# Fitting a nanobody to an acidic surface on YusI

A surface rich in glutamate poses a chemical problem: its carboxylates are comfortable in water, and a binder that covers them must replace the hydrogen bonds it displaces. This largely helical site on YusI, an uncharacterized protein from Bacillus subtilis, mixes such acids with lysines, leucines and a methionine. All structures and binding effects described here are computed predictions, not experimental measurements.

The target sequence: MSLTFYWYPKCGTCRKAKKWLEEHGKEINEIHIAEQPPSKEELKALYEKSGLDLKKFFNTSGMKYRELNLKEKLYHMSEDEQLELLASDGMLIKRPLTTDGEKVTVGFKEDQFEENWA

The starting binder, a 118-residue nanobody: ELQLVESGGGLVQAGGSLTVSCAASGRLSSDFPMGWSRQAPGKERELVAVILSSGYTVYADTVKGRFTISRDNAKNTLYLQMNSLKPEDTAMYYCAAWGPRPPDGRYWGQGTQVTVSG

Predicted structure:
């Protein structure tokens, strides 16, 4: 089954995740997260299926997260507003974002990938 | 096709004020945010301010308290009021709107130059 893989090609973590998927024979549909970020509605569906706090979807180590002082601002935003903001700039989204439509992982950890995608 | 045209830039003395505007035409969904980015010579483009469909605003720390973003949905126009301007605010200012993917992707205007002299 094909996995949807939102990534940023210059991101080392993303490249590690892509290599892992290819080595495990996974078919991936690669999407450049900054050029074609998931829509607000796609993000909402992923968030709801993930079981994760919405904060986990933010690239907290990213320059844009810091420049907008989102650590403080997110506290005051509704989930709908946070999803809208994530959809507005794919560089705000933690990458890679990997899904088969039912499960989702955010970022790359080998044990999580083995549990979800192996 | 969404088109964005910025205007209102110019030369202003430090400490002064200036309003730039962005006229949008074509398909613009009220469900998507709009924003302002800027690019100074030799620097990367940085996000300055975002206004969400709810009216919630987010600002870069470098402009917090000095800049105000607003939109007039009836006129399809986005504004950035810039007060207490500093030479560091000198940049090409770009209006942005985020549309659904594909084919619309992200939209940028051609920019309007703001120059702040000390």
């Amino acid at each position: 089954m094909s996995l949807t893989f939102y990534w940023y090609p210059k991101c080392g973590t993303c490249r590690k995740a892509k290599k892992w998927l290819e080595e495990h024979g996974k078919e991936i549909n690669e999407i450049h997260i900054a050029e074609q970020p998931p829509s607000k509605e796609e993000l909402k569906a992923l968030y709801e299926k993930s079981g994760l706090d919405l904060k986990k979807f933010f690239n907290t180590s990213g320059m844009k997260y810091r420049e907008l002082n989102l650590k403080e601002k997110l506290y005051h935003m509704s989930e709908d507003e946070q999803l809208e903001l994530l959809a507005s700039d794919g560089m705000l989204i933690k990458r890679p974002l990997t899904t088969d439509g039912e499960k989702v992982t955010v970022g790359f950890k080998e044990d999580q990938f083995e549990e979800n995608w192996a | 096709e969404l088109q964005l045209v910025e205007s209102g830039g110019g030369l202003v003395q430090a400490g002064g004020s200036l309003t730039v505007s962005c006229a949008a035409s074509g398909r613009l969904s009220s469900d998507f945010p709009m924003g302002w980015s800027r690019q100074a010579p030799g620097k990367e483009r940085e996000l300055v301010a975002v206004i969400l469909s709810s009216g919630y605003t987010v600002y870069a720390d470098t402009v917090k308290g000095r800049f105000t973003i607003s939109r007039d949905n009836a006129k399809n126009t986005l504004y950035l009021q810039m007060n207490s301007l500093k030479p560091e605010d000198t940049a090409m200012y770009y209006c942005a709107a985020w549309g659904p993917r594909p084919p619309d992707g992200r939209y940028w205007g051609q920019g309007t130059q703001v120059t702040v002299s000390g």

Numbering runs sequentially along each chain rather than following an antibody scheme. CDR1, CDR2 and CDR3 are the nanobody's variable loops. Each variant is made from, and compared with, the best design so far, called the parent sequence.

1. After p.Pro33His/p.Leu52Arg/p.Arg101Thr, does the nanobody bind more or less avidly? Result: far less avidly, the prediction suggests. In the parent sequence, Pro33 in CDR1 rests against target Glu84 and Ser88, Leu52 in CDR2 meets target Glu81 and Glu84, and Arg101 in CDR3 has no stable partner. The variant cannot be placed reliably on YusI, so no single mutation can be blamed.

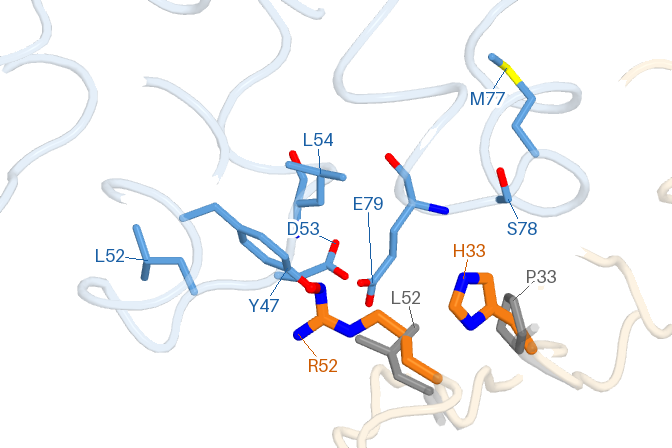
p.Leu52Arg and p.Pro33His near target Tyr47, Asp53 and Glu79, with the old binder overlaid on the new pose, old side chains gray, new ones orange and target residues blue. The close-ups each come from a single predicted structure, whose polar contacts are dashed; the discussion ignores those that don't recur across predictions.

2. What is the expected binding outcome of p.Leu52His/p.Trp98Ile/p.Arg101Tyr? Result: likely severely impaired. The parent sequence's Trp98, in CDR3, lies against target Ser88 and hydrogen-bonds to its backbone, which an isoleucine side chain cannot do. Losing that bond or the packing of binder Leu52 may matter, but the variant's position is too uncertain to tell.

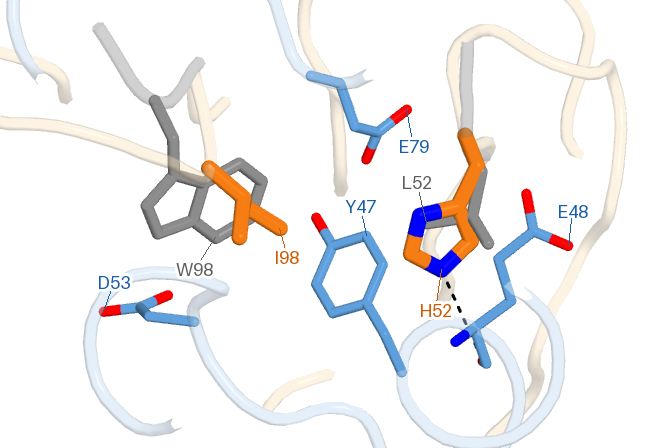
p.Leu52His and p.Trp98Ile near target Tyr47, Glu48, Asp53 and Glu79, with the old binder overlaid on the new pose.

3. Does the p.Ser53Arg variant bind more tightly than the parent sequence? Result: yes, it is predicted to bind far more tightly. Ser53 in CDR2 hydrogen-bonds to target Glu84 through both backbone and side chain. Arginine keeps the backbone bond and forms salt bridges with target Asp80 and Glu84, apparently outweighing repulsion from target Lys40. Binder Trp98 and Pro100 also gain hydrogen bonds. This becomes the parent sequence.

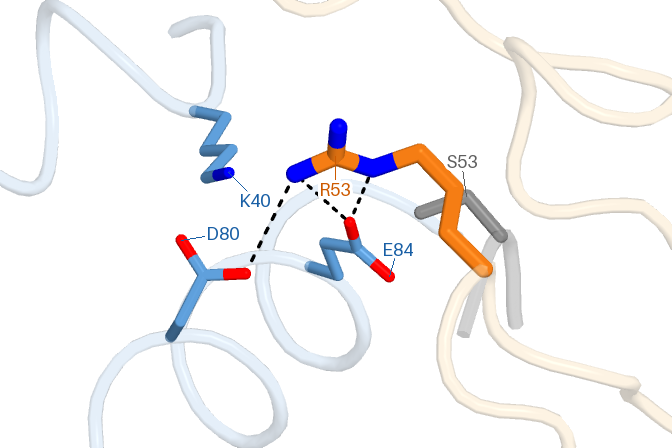
p.Ser53Arg with target Lys40, Asp80 and Glu84.

4. Does p.Arg106His make this a better binder? Result: no, a far worse one in the model. Arg106 in CDR3 hydrogen-bonds to the backbone of target Ala87 and Ser88. The shorter histidine may not reach, but without a dependable pose the contacts cannot explain the loss.

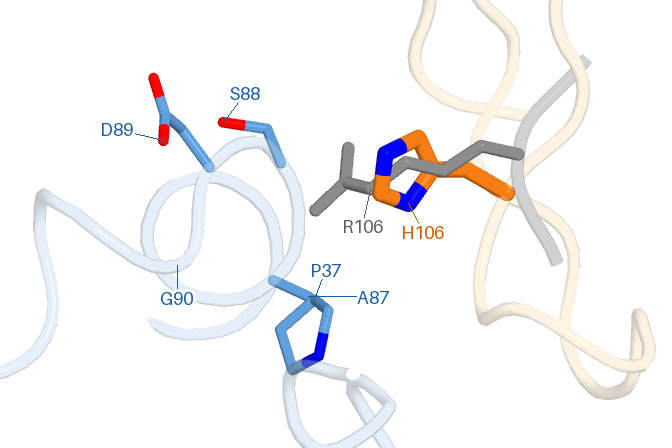
p.Arg106His with target Pro37, Ala87, Ser88 and Asp89.

5. Which better describes p.Arg53Ser/p.Tyr56Phe, a stronger binder or a weaker one? Result: a much weaker one, by prediction. Binder position 53 loses its salt bridges. Nearby in CDR2, phenylalanine lacks the hydroxyl that bonded to the backbone of target Lys73, and settles against target His76, Met77 and Glu81. The hydrogen bonds recently gained by binder Trp98 and Pro100 also disappear.

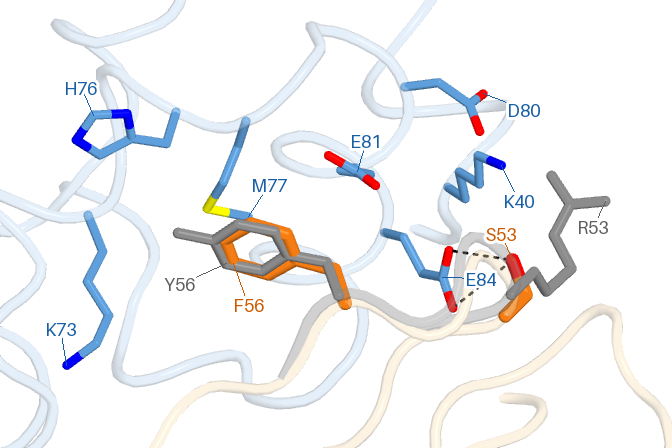
p.Tyr56Phe and p.Arg53Ser with target Lys73, Met77, Asp80 and Glu84.

6. After p.Phe32Trp/p.Arg53Ser/p.Tyr56Phe, is binding more or less avid? Result: more avid, the model suggests. The salt bridges and the bond to target Lys73 are lost again. Only p.Phe32Trp separates this from variant 5, so it accounts for the recovery. Neither residue at this CDR1 position touches YusI steadily, leaving an indirect effect, perhaps on loop shape, as a guess. All three mutations enter the parent sequence.

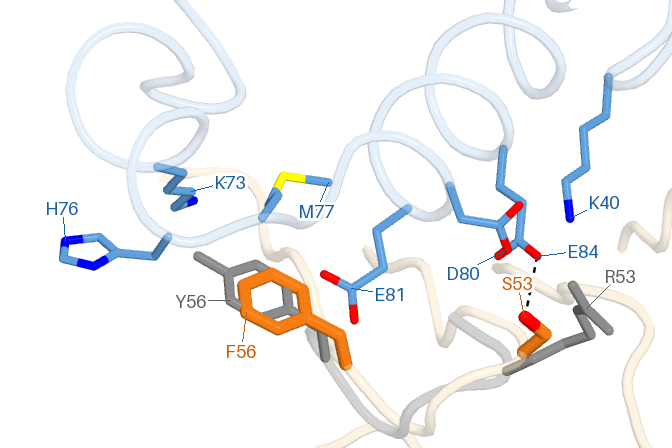
p.Tyr56Phe and p.Arg53Ser with target Met77, Asp80, Glu81 and Glu84.

7. How is p.Pro33Ser/p.Arg101Ser/p.Pro102Ser expected to affect binding? Result: it is likely impaired. Binder Pro33 and Pro102 sit against target Glu84 and Glu42 respectively, and the serines replace that packing with hydrogen bonds. Binder position 101 still meets target Glu41, but binder Pro100 loses its bond to target Ser39. The new bonds may not repay the loss of proline's rigidity.

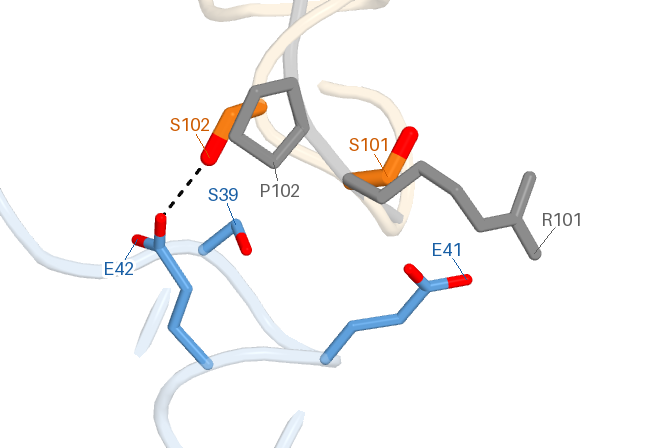
p.Arg101Ser and p.Pro102Ser with target Ser39, Glu41 and Glu42.

8. Does p.Thr57Ile/p.Val58Leu/p.Pro102Ala bind more tightly than the parent sequence? Result: no, less tightly, as computed. In CDR2, position 57 has no lasting contact either way, while the longer Leu58 leaves target Leu68 for Leu70, Lys73 and Leu85. Binder Ala102 trades packing against target Glu42 for a backbone bond to target Ser39. Touching more residues need not mean fitting better.

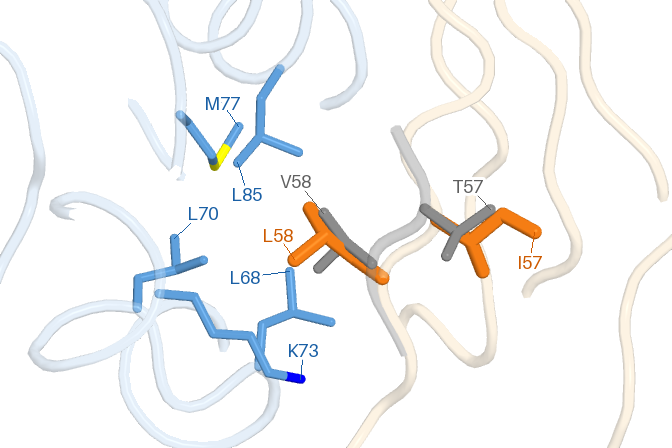
p.Val58Leu and p.Thr57Ile with target Leu68, Leu70, Lys73 and Leu85.

9. Does p.Arg106Leu improve the binder? Result: no, predicted binding is about the same. Arginine's hydrogen bonds, now to the backbone of target Ala34 and Ser88, give way to glancing contact with target Pro37 and Ser88. Those bonds seem dispensable in this parent sequence, which is retained.

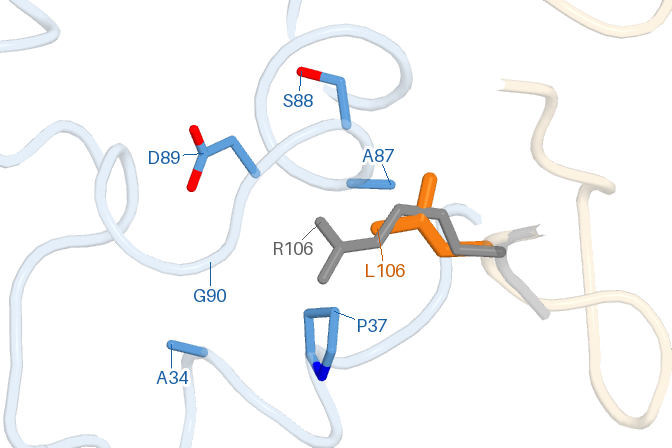
p.Arg106Leu with target Ala34, Pro37 and Ser88.

10. Is p.Arg101Ser/p.Pro102Ser/p.Arg106Asn a stronger binder or a weaker one? Result: a far weaker one in the prediction. In CDR3, Ser101 only grazes target Ser39 and Glu41, Ser102 shifts from target Glu42 to Pro37 and Ser39, and Asn106 loses arginine's hydrogen bonds. Binder Pro100 also loses its backbone pairing with target Glu41, suggesting that the mutations together unseat the loop.

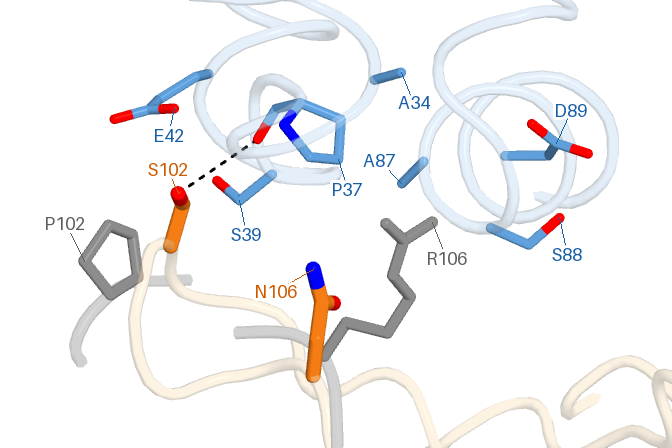
p.Arg106Asn and p.Pro102Ser with target Pro37, Ser39, Glu42 and Ser88.

11. After p.Phe56Asn, does the nanobody bind more or less avidly? Result: less avidly, it seems from the model. The phenylalanine ring covers target Met77 and Glu81. Asparagine hydrogen-bonds to that glutamate but abandons the methionine, so a polar bond appears to be a poor exchange for nonpolar packing here.

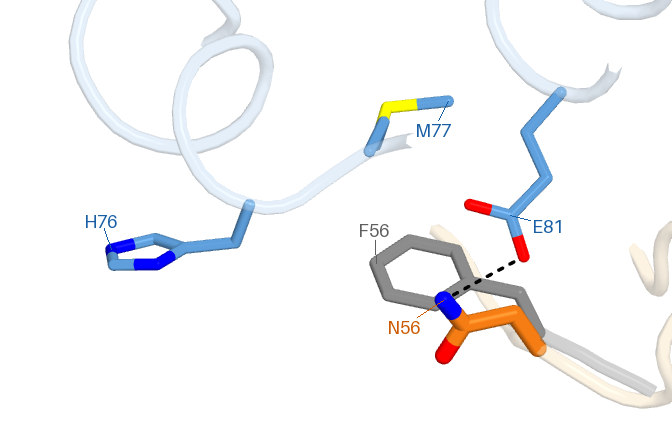
p.Phe56Asn with target His76, Met77 and Glu81.

12. What should we expect of binding with p.Phe56Lys/p.Pro102Arg? Result: likely impaired relative to the parent sequence. Binder Lys56 forms a salt bridge with target Glu81, and binder Arg102 with target Glu42. The ring contact with target Met77 and the proline's packing are lost, however, and matching exposed charges may earn too little to compensate.

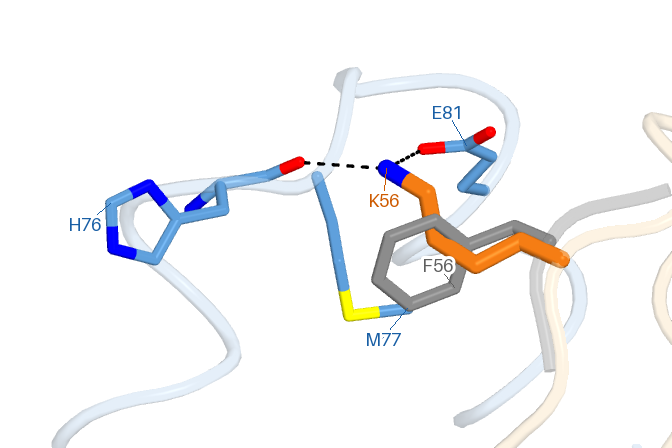
p.Phe56Lys with target His76, Met77 and Glu81.

13. Does p.Pro33Gly/p.Phe56Tyr bind more tightly than the parent sequence? Result: yes, slightly more tightly, as modelled. Unlike proline, glycine has a backbone NH, and binder Gly33 hydrogen-bonds to target Glu84 where proline only packed. Binder Tyr56 keeps the ring contacts with target Met77 and Glu81, and binder Leu52 gains target Glu84 and Leu85. Their contributions cannot be separated, and both mutations enter the parent sequence.

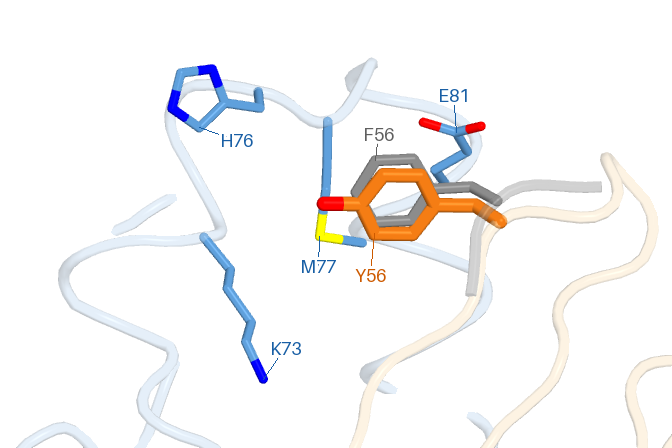
p.Phe56Tyr with target Lys73, His76, Met77 and Glu81.

14. Does p.Leu52Tyr/p.Tyr59Met make a better binder? Result: no, it is predicted to make a far worse one. Binder Tyr52 bonds to the backbone of target Leu85 but loses target Glu81, and neighbouring binder Ser53 loses its bonds to target Glu84. CDR2 position 59 keeps its backbone bond to target Lys73. The bulky ring may displace the loop, although both mutations could contribute.

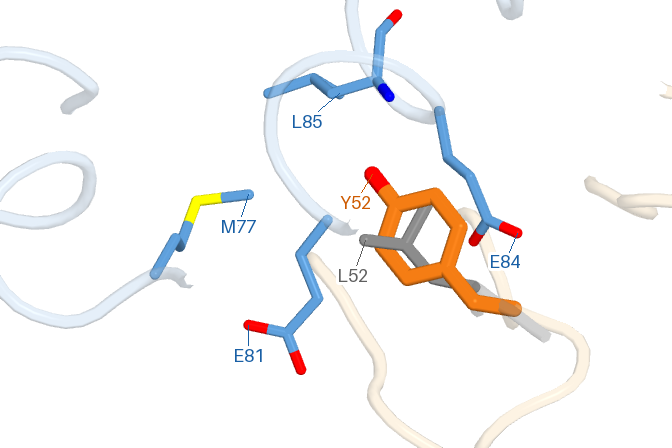
p.Leu52Tyr with target Met77, Glu81, Glu84 and Leu85.

15. Is p.Tyr59Ile/p.Pro100Leu stronger or weaker than the parent sequence? Result: much weaker, by computation. Binder Ile59 retains the backbone bond to target Lys73. Binder Leu100 still pairs with the backbone of target Lys40 and Glu41 but loses target Ser39, and framework contacts with target Lys64 and Asp89 are lost too. Either mutation might alter how the nanobody sits.

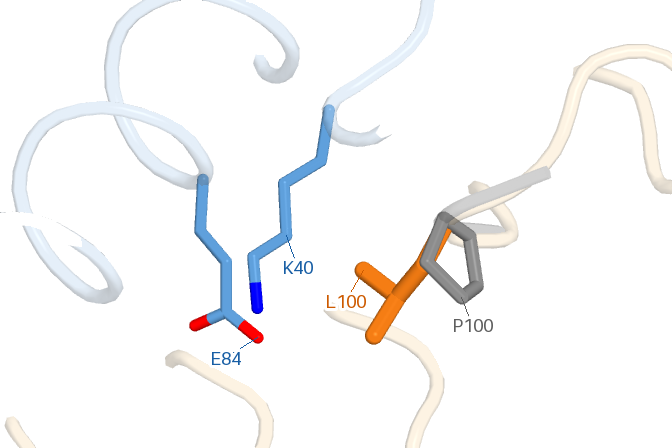
p.Pro100Leu with target Lys40 and Glu84.

16. After p.Trp32Asn/p.Val58Leu/p.Pro102Ala, is binding more or less avid? Result: far less avid, the prediction indicates. Binder Leu58 again leaves target Leu68, and binder Ala102 loses target Glu42. Binder position 32 merely brushes target Glu84 before and after. The outcome fits an indirect role for tryptophan without isolating it.

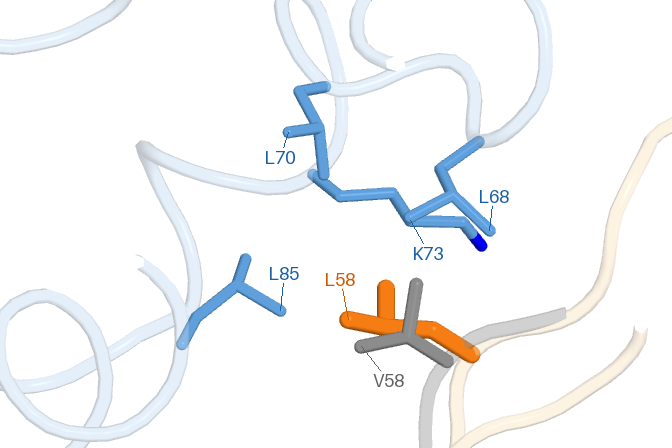
p.Val58Leu with target Leu68, Leu70, Lys73 and Leu85.

17. What is the expected binding outcome of p.Ser54Asn? Result: likely comparable to the parent sequence. At this CDR2 position, both serine and asparagine hydrogen-bond to target Glu81, which may be why losing serine's packing matters little. The mutation is not carried forward.

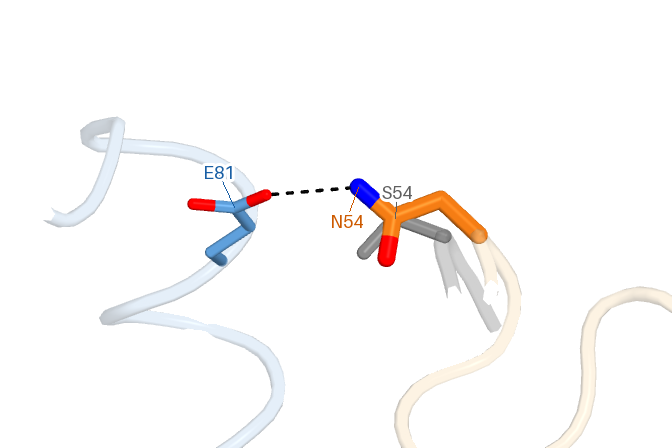
p.Ser54Asn with target Glu81.

The best design is variant 13, predicted to bind far better than the start. With positions 53 and 56 restored, its net change is p.Phe32Trp/p.Pro33Gly.

Its sequence: ELQLVESGGGLVQAGGSLTVSCAASGRLSSDWGMGWSRQAPGKERELVAVILSSGYTVYADTVKGRFTISRDNAKNTLYLQMNSLKPEDTAMYYCAAWGPRPPDGRYWGQGTQVTVSG

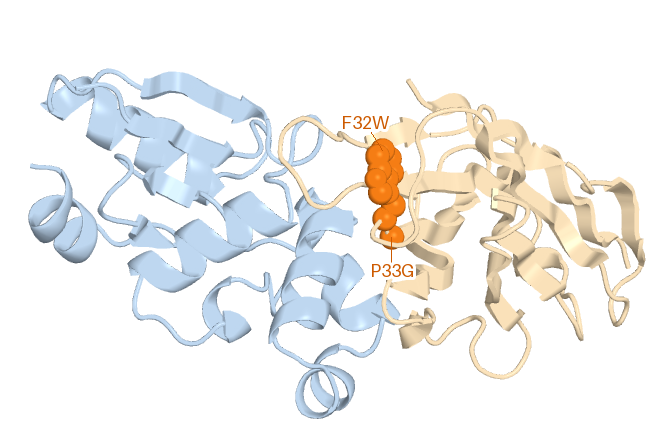
The final complex, with YusI pale blue, the binder pale orange and side chains that differ from the start as orange spheres.

What does YusI want from a binder? The predictions favor hydrogen-bond donors facing target Glu81 and Glu84, supplied by binder Gly33, Ser53 and a serine or asparagine at 54. Around them, they favor nonpolar packing of the appropriate size: binder Leu52 against the same helix, an aromatic ring at 56 over target Met77, and binder Val58 on target Leu68. Binder Trp32 helps, apparently indirectly. In CDR3, they favor Trp98 against target Ala87 and Ser88, and Pro100, Arg101 and Pro102 along target Ser39 to Glu42, while binder position 106 tolerates leucine.

The predictions argue against enlarging binder residues 52 or 58, or replacing Tyr59 or the CDR3 prolines, though that evidence comes from combined mutations. They also discourage adding positive charge simply because the site is acidic. Arginine at binder position 53 helps in the starting background, where the backbone bond survives, but variants that give up the ring at 56 for a hydrogen bond or salt bridge are predicted to bind more weakly.